# Reshaping a nanobody against ribosomal protein uS8

The target is uS8, an RNA-binding protein of the small ribosomal subunit. Its site combines helix residues E43, R115 and A119, as numbered in the sequences here, with strand and loop surface.

Let me reconsider — sequences must come before any residue is named. Write properly.

# Reshaping a nanobody against ribosomal protein uS8

The target is uS8, an RNA-binding protein of the small ribosomal subunit, and the binder is a 120-residue nanobody.

Target sequence: MSMSDPIADMLTRIRNAQQVDKTTVTMPASKLKVAIATVLKDEGYIDGYSVKGTQAKPELEITLKYYAGRPVIERIERVSRPGLRIYKGRTSIPQVMNGLGVAIVSTSRGVMTDRKARANGVGGEVLCYVA

Starting nanobody: DVQLVESGGGLVQAGGSLGLSCAASGTIFDVRLMGWYRQAPGKQREMVATSFVFRGPRYADSAKGRFTISRDNAKNTVYLQMNSLKPEDTAVYYCNYYARNSRGELEQYWGQGTQVTVSS

Folding the sequences together gives this model.
Amino acid sequence: MSMSDPIADMLTRIRNAQQVDKTTVTMPASKLKVAIATVLKDEGYIDGYSVKGTQAKPELEITLKYYAGRPVIERIERVSRPGLRIYKGRTSIPQVMNGLGVAIVSTSRGVMTDRKARANGVGGEVLCYVA
Amino acid sequence: DVQLVESGGGLVQAGGSLGLSCAASGTIFDVRLMGWYRQAPGKQREMVATSFVFRGPRYADSAKGRFTISRDNAKNTVYLQMNSLKPEDTAVYYCNYYARNSRGELEQYWGQGTQVTVSS
Repeated sequence: MSMSDPIADMLTRIRNAQQVDKTTVTMPASKLKVAIATVLKDEGYIDGYSVKGTQAKPELEITLKYYAGRPVIERIERVSRPGLRIYKGRTSIPQVMNGLGVAIVSTSRGVMTDRKARANGVGGEVLCYVA
Repeated sequence: DVQLVESGGGLVQAGGSLGLSCAASGTIFDVRLMGWYRQAPGKQREMVATSFVFRGPRYADSAKGRFTISRDNAKNTVYLQMNSLKPEDTAVYYCNYYARNSRGELEQYWGQGTQVTVSS
């Protein structure tokens, strides 16, 4: 299958791994995937991540988080995609579930949550929603 | 079916302290989030503090250092300790739970609100 949207692939791998209660999920690493994983860790959605493998074939390994036998991540959805990129200015970034979830936004200052992007006065490409 | 009931609101002088609590009646489980929001007249409802079961709490900038959220998971009860209160903290305070109901559906629940009034 063509990897036309590596971020959609990342999110799908996470969902699939959670459905079968895997402890970890792996995927080809990239700077953007690592940045997304950092936000997920900082927000408490995953236990952690590491980058392994060789410089030629770096792999991102995410340690999934569960509570009471259920995945901590209830929803994780791709927003912007190669055929239809979604950008929002600093005042237009939507709240996810009235602020209970997060949007992960790629900004000129890095990849961050909707809350942090608004606090820094920046907008960007809305990569995904997580709740 | 599920009702959230806030308590502990009232009138307090600036610089004072007040403790809020919120308890759920009815059947809920898998409580992922418990939080406090507030709404002053003519303003939008804003998050004050959120307690997660899987990470440390989150506070609005206006609450950091003055307010402390805590929870009792066995009682499905969330607390907000408010210290060094200011007149601008005057608002109706609402508790909010993100939890599963008796049918297993993950939903957001709101309380009726409790008035906090801080006099100068």

The site on uS8 includes E43 and R115 on helices, E74 on a strand, and loop residues G44, Y45, K65, Y67, R70, V72 and M97 to L100. Numbering runs sequentially along each chain, without an antibody scheme. Every structure and outcome here is a computed prediction, not a measurement. Each variant is compared with the parent, the best design up to that point.

## 1. F54Y and R58D

Both changes are in CDR2. F54 lies against target G44, K65 and V72, with a backbone hydrogen bond to K65, while R58 forms a salt bridge with target E43 and sits against the like-charged R115. The variant scores below the parent and cannot be placed reliably. A hydroxyl may suit the ring's niche poorly, or E43 may repel the aspartate.

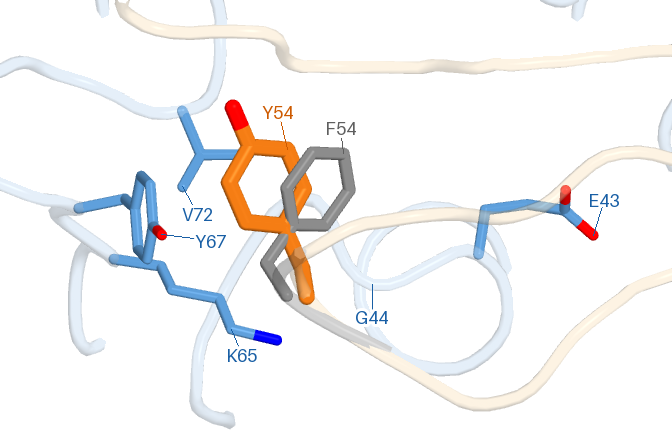
F54Y near target G44, K65 and V72, with the old side chain gray, the new one orange and target residues blue. Dashes in these pictures mark polar contacts in a single prediction; a bond that most other predictions lack is treated as absent in the text.

## 2. R32H

In CDR1, R32 pairs with target E74 and hydrogen-bonds to the backbone of P71 and V72. With histidine here, the nanobody is expected to be a weaker binder. Its docking becomes uncertain, probably because a shorter, mostly neutral side chain cannot span those partners.

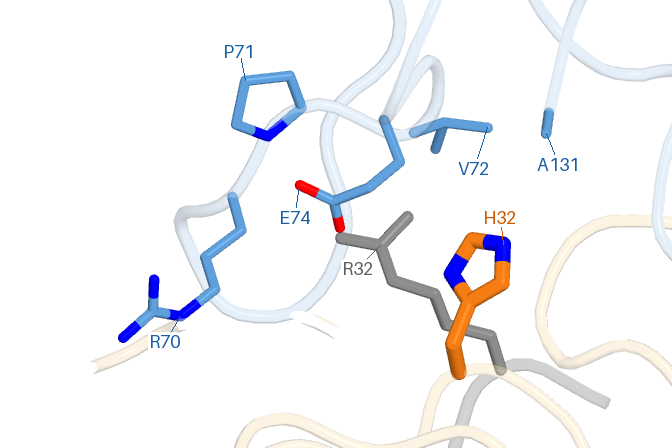
R32H beside target P71, V72 and E74.

## 3. L33Y

L33, also in CDR1, rests against target L100. The modelled interface improves, and this variant becomes the parent. Tyrosine meets the same leucine, while binder R55 loses its packing against target E43 and G44 and its bond to the E43 backbone. These contacts do not explain the gain.

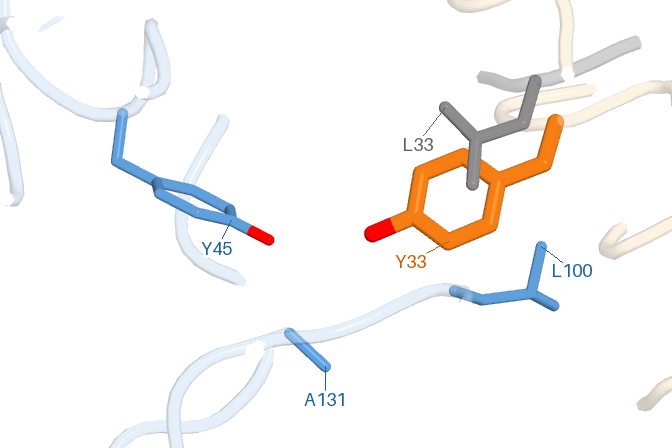
L33Y with target Y45, L100 and A131.

## 4. Y33L and Q108D

Y33, against target L100, returns to leucine, and Q108 in CDR3, which contacts target M97 and L100, becomes aspartate. The result scores far below the parent, with no dependable binding mode. Since the starting design docks with L33, suspicion falls on placing a carboxylate against nonpolar side chains.

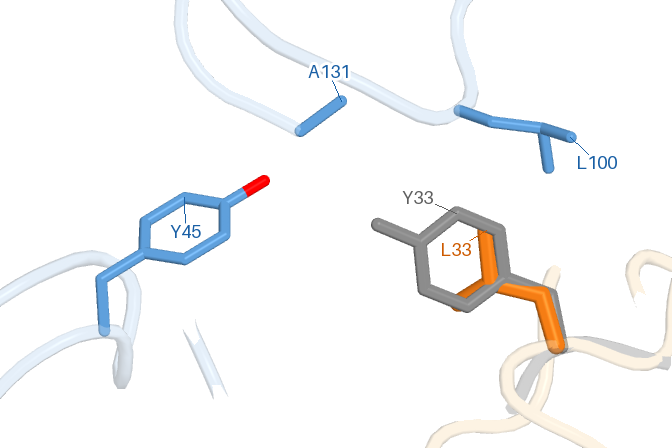
Y33L near target L100, with the variant laid onto the earlier design's pose.

## 5. D30G

D30 in CDR1 makes a salt bridge with target R70. Glycine scores about level with the parent and is not kept. It has no lasting contact with uS8, and binder R32 loses its bond to target P71, so both interactions seem dispensable.

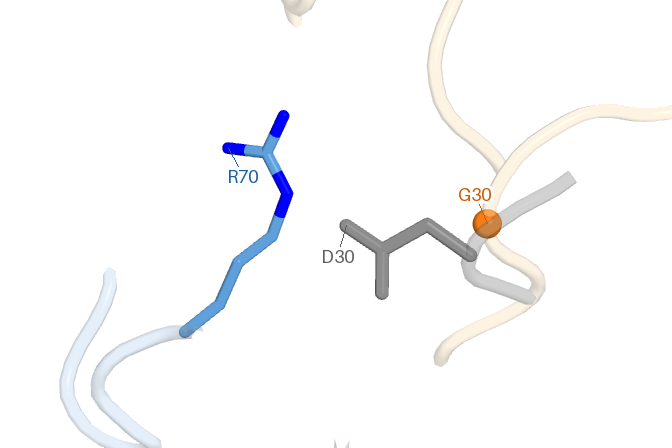
D30G beside target R70.

## 6. L106F

L106 in CDR3 leans on target E74. The modelled interface deteriorates with phenylalanine. The ring reaches target R70 as well as E74, but binder R100 loses its salt bridge to E74. Extra nonpolar contact is probably poor compensation for a charge partner.

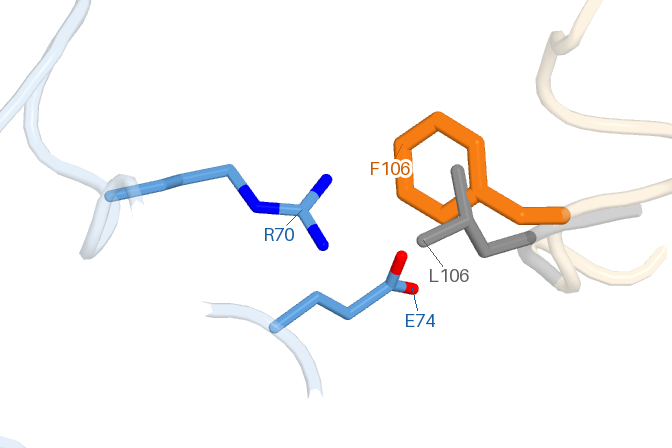
L106F with target R70 and E74.

## 7. F54W and R55H

F54 now sits against target G44, Y45 and V72, and its neighbor R55 pairs with target E43. This variant is expected to be a much weaker binder, and the prediction does not settle on an orientation. The indole may be too large, the lost charge may matter, or both.

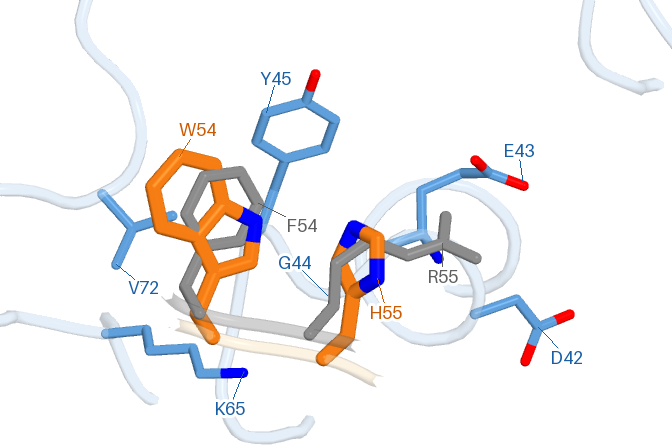
F54W and R55H near target E43, G44, Y45 and V72.

## 8. F52H

F52 in CDR2 only grazes target L100. Histidine scores below the parent and leaves the placement in doubt. So light a contact hardly explains this, though the phenyl ring may help support the loop.

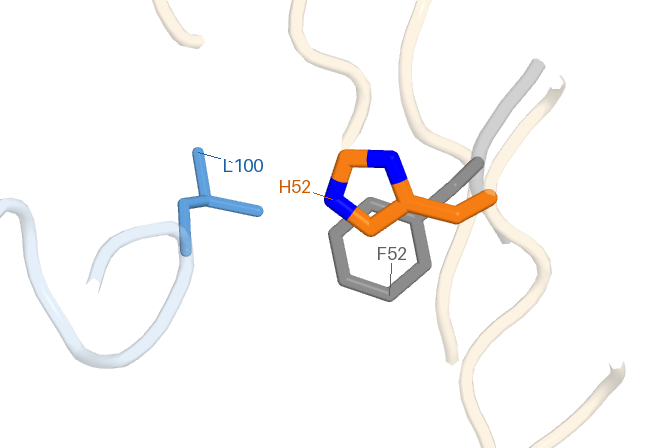
F52H beside target L100.

## 9. F54V

Valine replaces the ring that lies against target G44, Y45 and V72. The modelled interface deteriorates sharply, and no trustworthy complex emerges. Being nonpolar is apparently not enough: a short, branched side chain probably cannot cover the same surface.

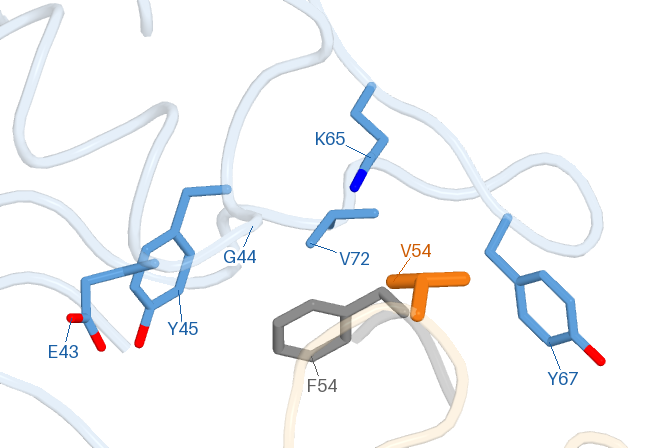
F54V among target G44, Y45, K65 and V72.

## 10. F54G

This change removes the same side chain from target G44, Y45 and V72 altogether. A weaker binder is expected, again without a settled orientation. Losing the ring's packing is the likely cost, although the contacts do not say why glycine suffers less than valine.

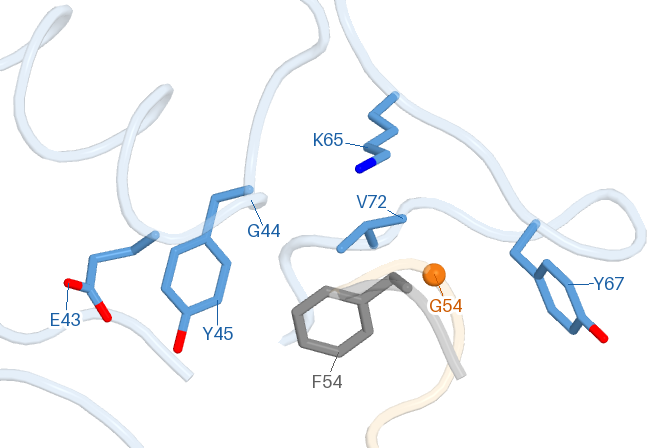
F54G among target G44, Y45, K65 and V72.

## 11. Y33A and Q108T

Both Y33 and Q108 contact target L100, and Q108 also meets M97. The variant scores far above the parent and takes its place. Alanine and threonine only brush those residues, while binder Y98 gains packing against target L100. Smaller neighbors may let that ring seat better, but neither change can be credited alone.

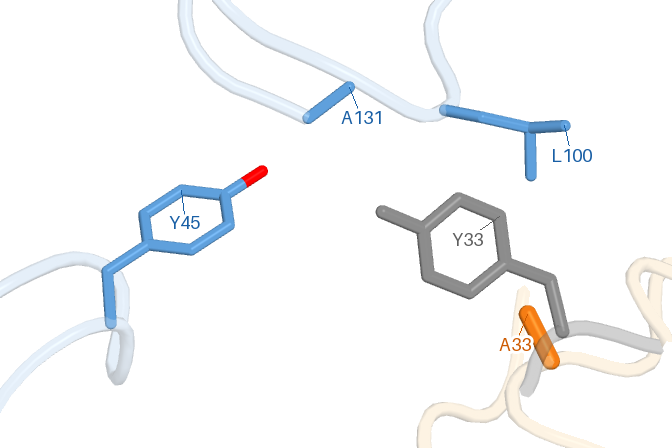
Y33A with target Y45, L100 and A131.

## 12. R58I

In this parent, R58 pairs with target E43 and hydrogen-bonds to the backbone of G99. Isoleucine leaves predicted binding essentially unchanged, so the parent stays. It rests against target R115, while binder R32 loses its packing with V72. Nonpolar contact may roughly offset the lost polar bonds.

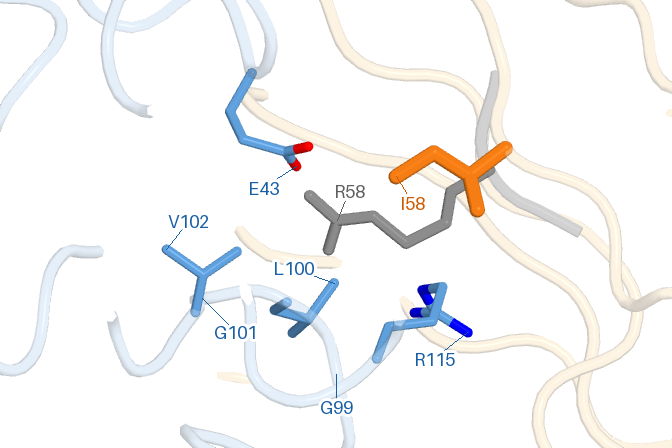
R58I near target E43, G99 and R115.

## 13. R55K and R100D

R55 pairs with target E43. Binder R100, in CDR3, pairs with target E74 while lying against the like-charged R70. Here the modelled interface deteriorates greatly. K55 reaches the E43 backbone and G44 but makes no salt bridge, and D100 has no stable partner. Binder F54 shifts from target G44 and Y45 toward Y67. Either lost charge pair could contribute.

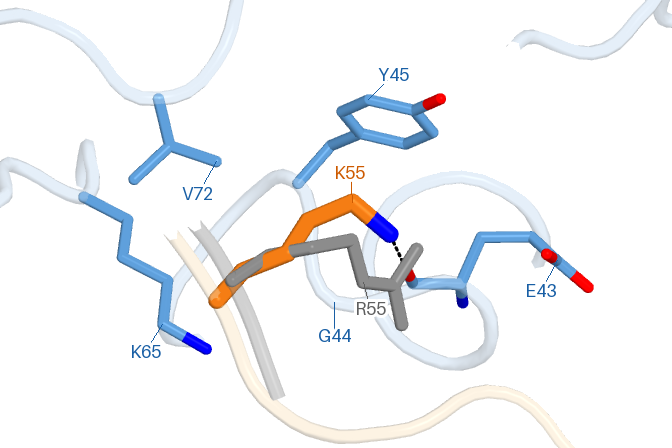
R55K near target E43 and G44, with the old binder laid onto the new pose.

## 14. F52L and L106E

F52 lightly contacts target L100, and L106 lies against target E74. The pair of changes scores far below the parent, and the docking is unreliable. Glutamate beside E74 should be repulsive, but losing the ring at 52 may also contribute.

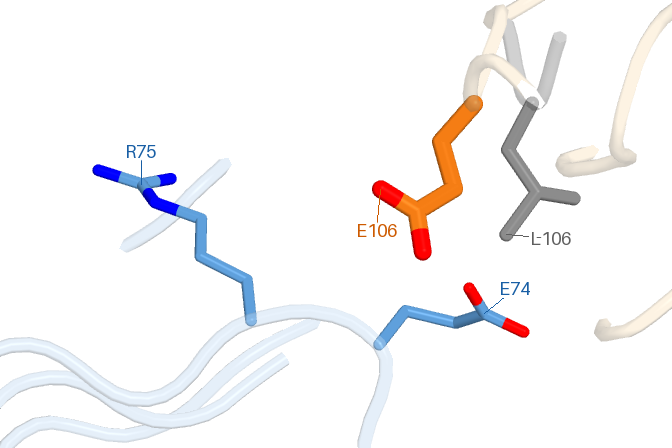
L106E near target E74 and R75, with the variant laid onto the earlier design's pose.

## 15. V53I and Y98H

V53 in CDR2 touches target Y67, and binder Y98 in CDR3 covers target M97 and L100. The variant is expected to be a far weaker binder. Both new residues keep these partners, and binder R55 gains a bond to the target E43 backbone, so the contacts offer little explanation. Histidine may be too polar for its patch, or isoleucine too bulky.

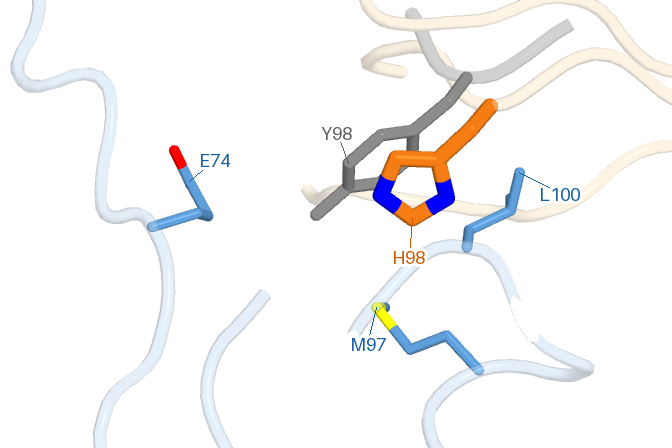
Y98H with target E74, M97 and L100.

## 16. R58L and L106K

R58 engages target E43 and the G99 backbone, while L106 rests on target E74. The modelled interface improves, and both changes carry forward. L58 lies against target R115, and K106 takes over the E74 salt bridge from binder R100. Binder R32 loses its packing with V72. Because the similar R58I made no difference, lysine is the likelier contributor, though it is not tested alone.

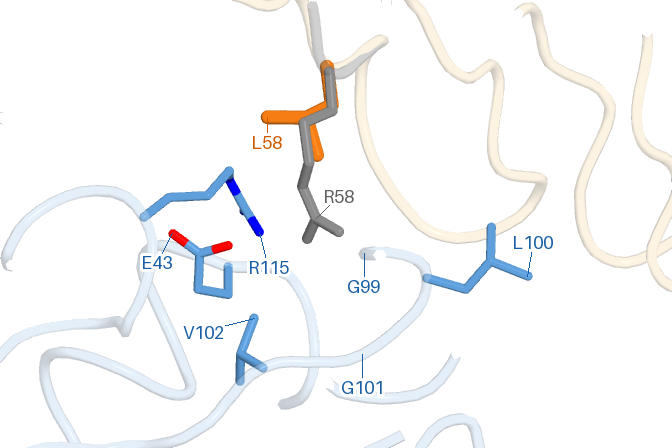
R58L near target E43, G99 and R115.

## 17. T108Y

T108 makes only glancing contact with target L100. Tyrosine scores below the parent. It lies against target M97 and L100 and hydrogen-bonds to the M97 backbone, but framework M47 of the binder loses contact with target G99. The larger ring may nudge the nanobody out of its best seating.

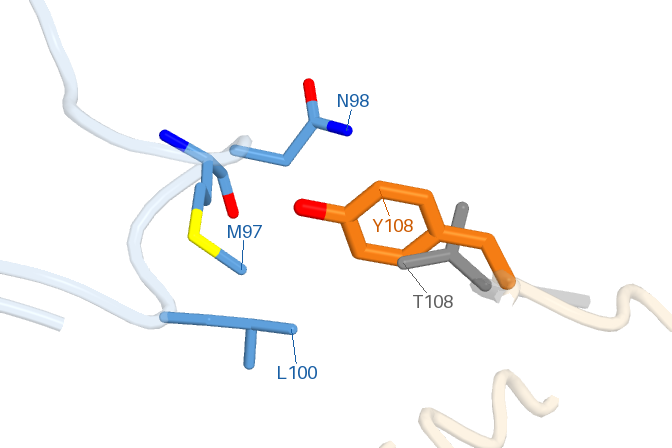
T108Y with target M97, N98 and L100.

## 18. R55Q and R100Q

R55 pairs with target E43 near R115, and binder R100 now merely sits close to target R70. With both neutralized, a much weaker binder is expected, and its position is unresolved. Any relief of repulsion seems outweighed, perhaps by losing the E43 salt bridge, though the two changes cannot be separated.

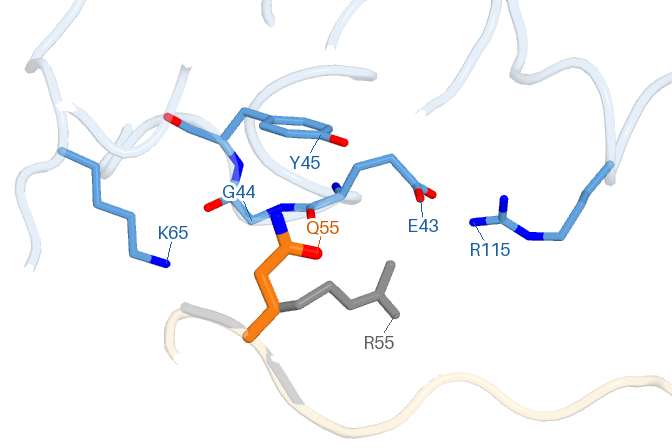
R55Q near target E43 and R115, with the variant laid onto the earlier design's pose.

## What uS8 wants from a binder

The best design is variant 16, which differs from the start by L33A, R58L, L106K and Q108T. It scores far above the starting nanobody, and its interface is predicted with confidence.

Final nanobody: DVQLVESGGGLVQAGGSLGLSCAASGTIFDVRAMGWYRQAPGKQREMVATSFVFRGPLYADSAKGRFTISRDNAKNTVYLQMNSLKPEDTAVYYCNYYARNSRGEKETYWGQGTQVTVSS

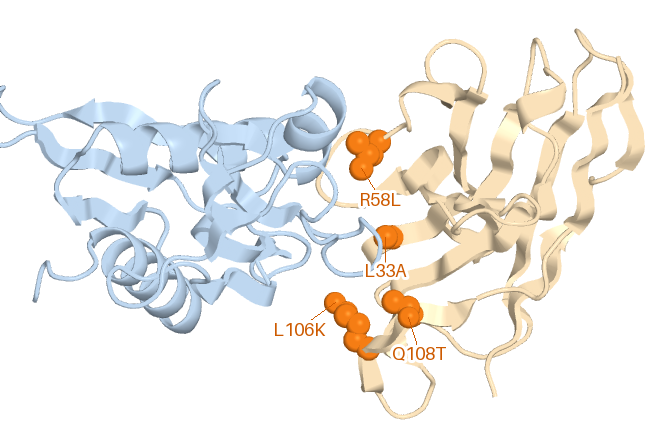
The final complex, with the target pale blue, the binder pale orange and side chains that differ from the start as orange spheres.

The predictions favor positive partners for the target's glutamates: R32 and K106 at E74, and R55 at E43, although R55 is only ever changed in combination. Between these, they favor phenylalanine at binder position 54, against target G44, Y45 and V72, with V53 beside target Y67.

Over target M97 to L100, the preferred arrangement has aromatic F52 and Y98, the latter also hydrogen-bonding to target E74, together with small residues at binder positions 33 and 108. Framework Y37 and M47 add contacts with target N98 and G99. Position 58 accepts an aliphatic side chain against target R115, and the salt bridge from D30 appears optional.

The models argue against replacing F54, putting histidine at 32 or 52, and adding large rings at 106 or 108. Acidic residues near the target's glutamates or its M97 and L100 patch also look unfavorable, though that evidence comes from paired changes.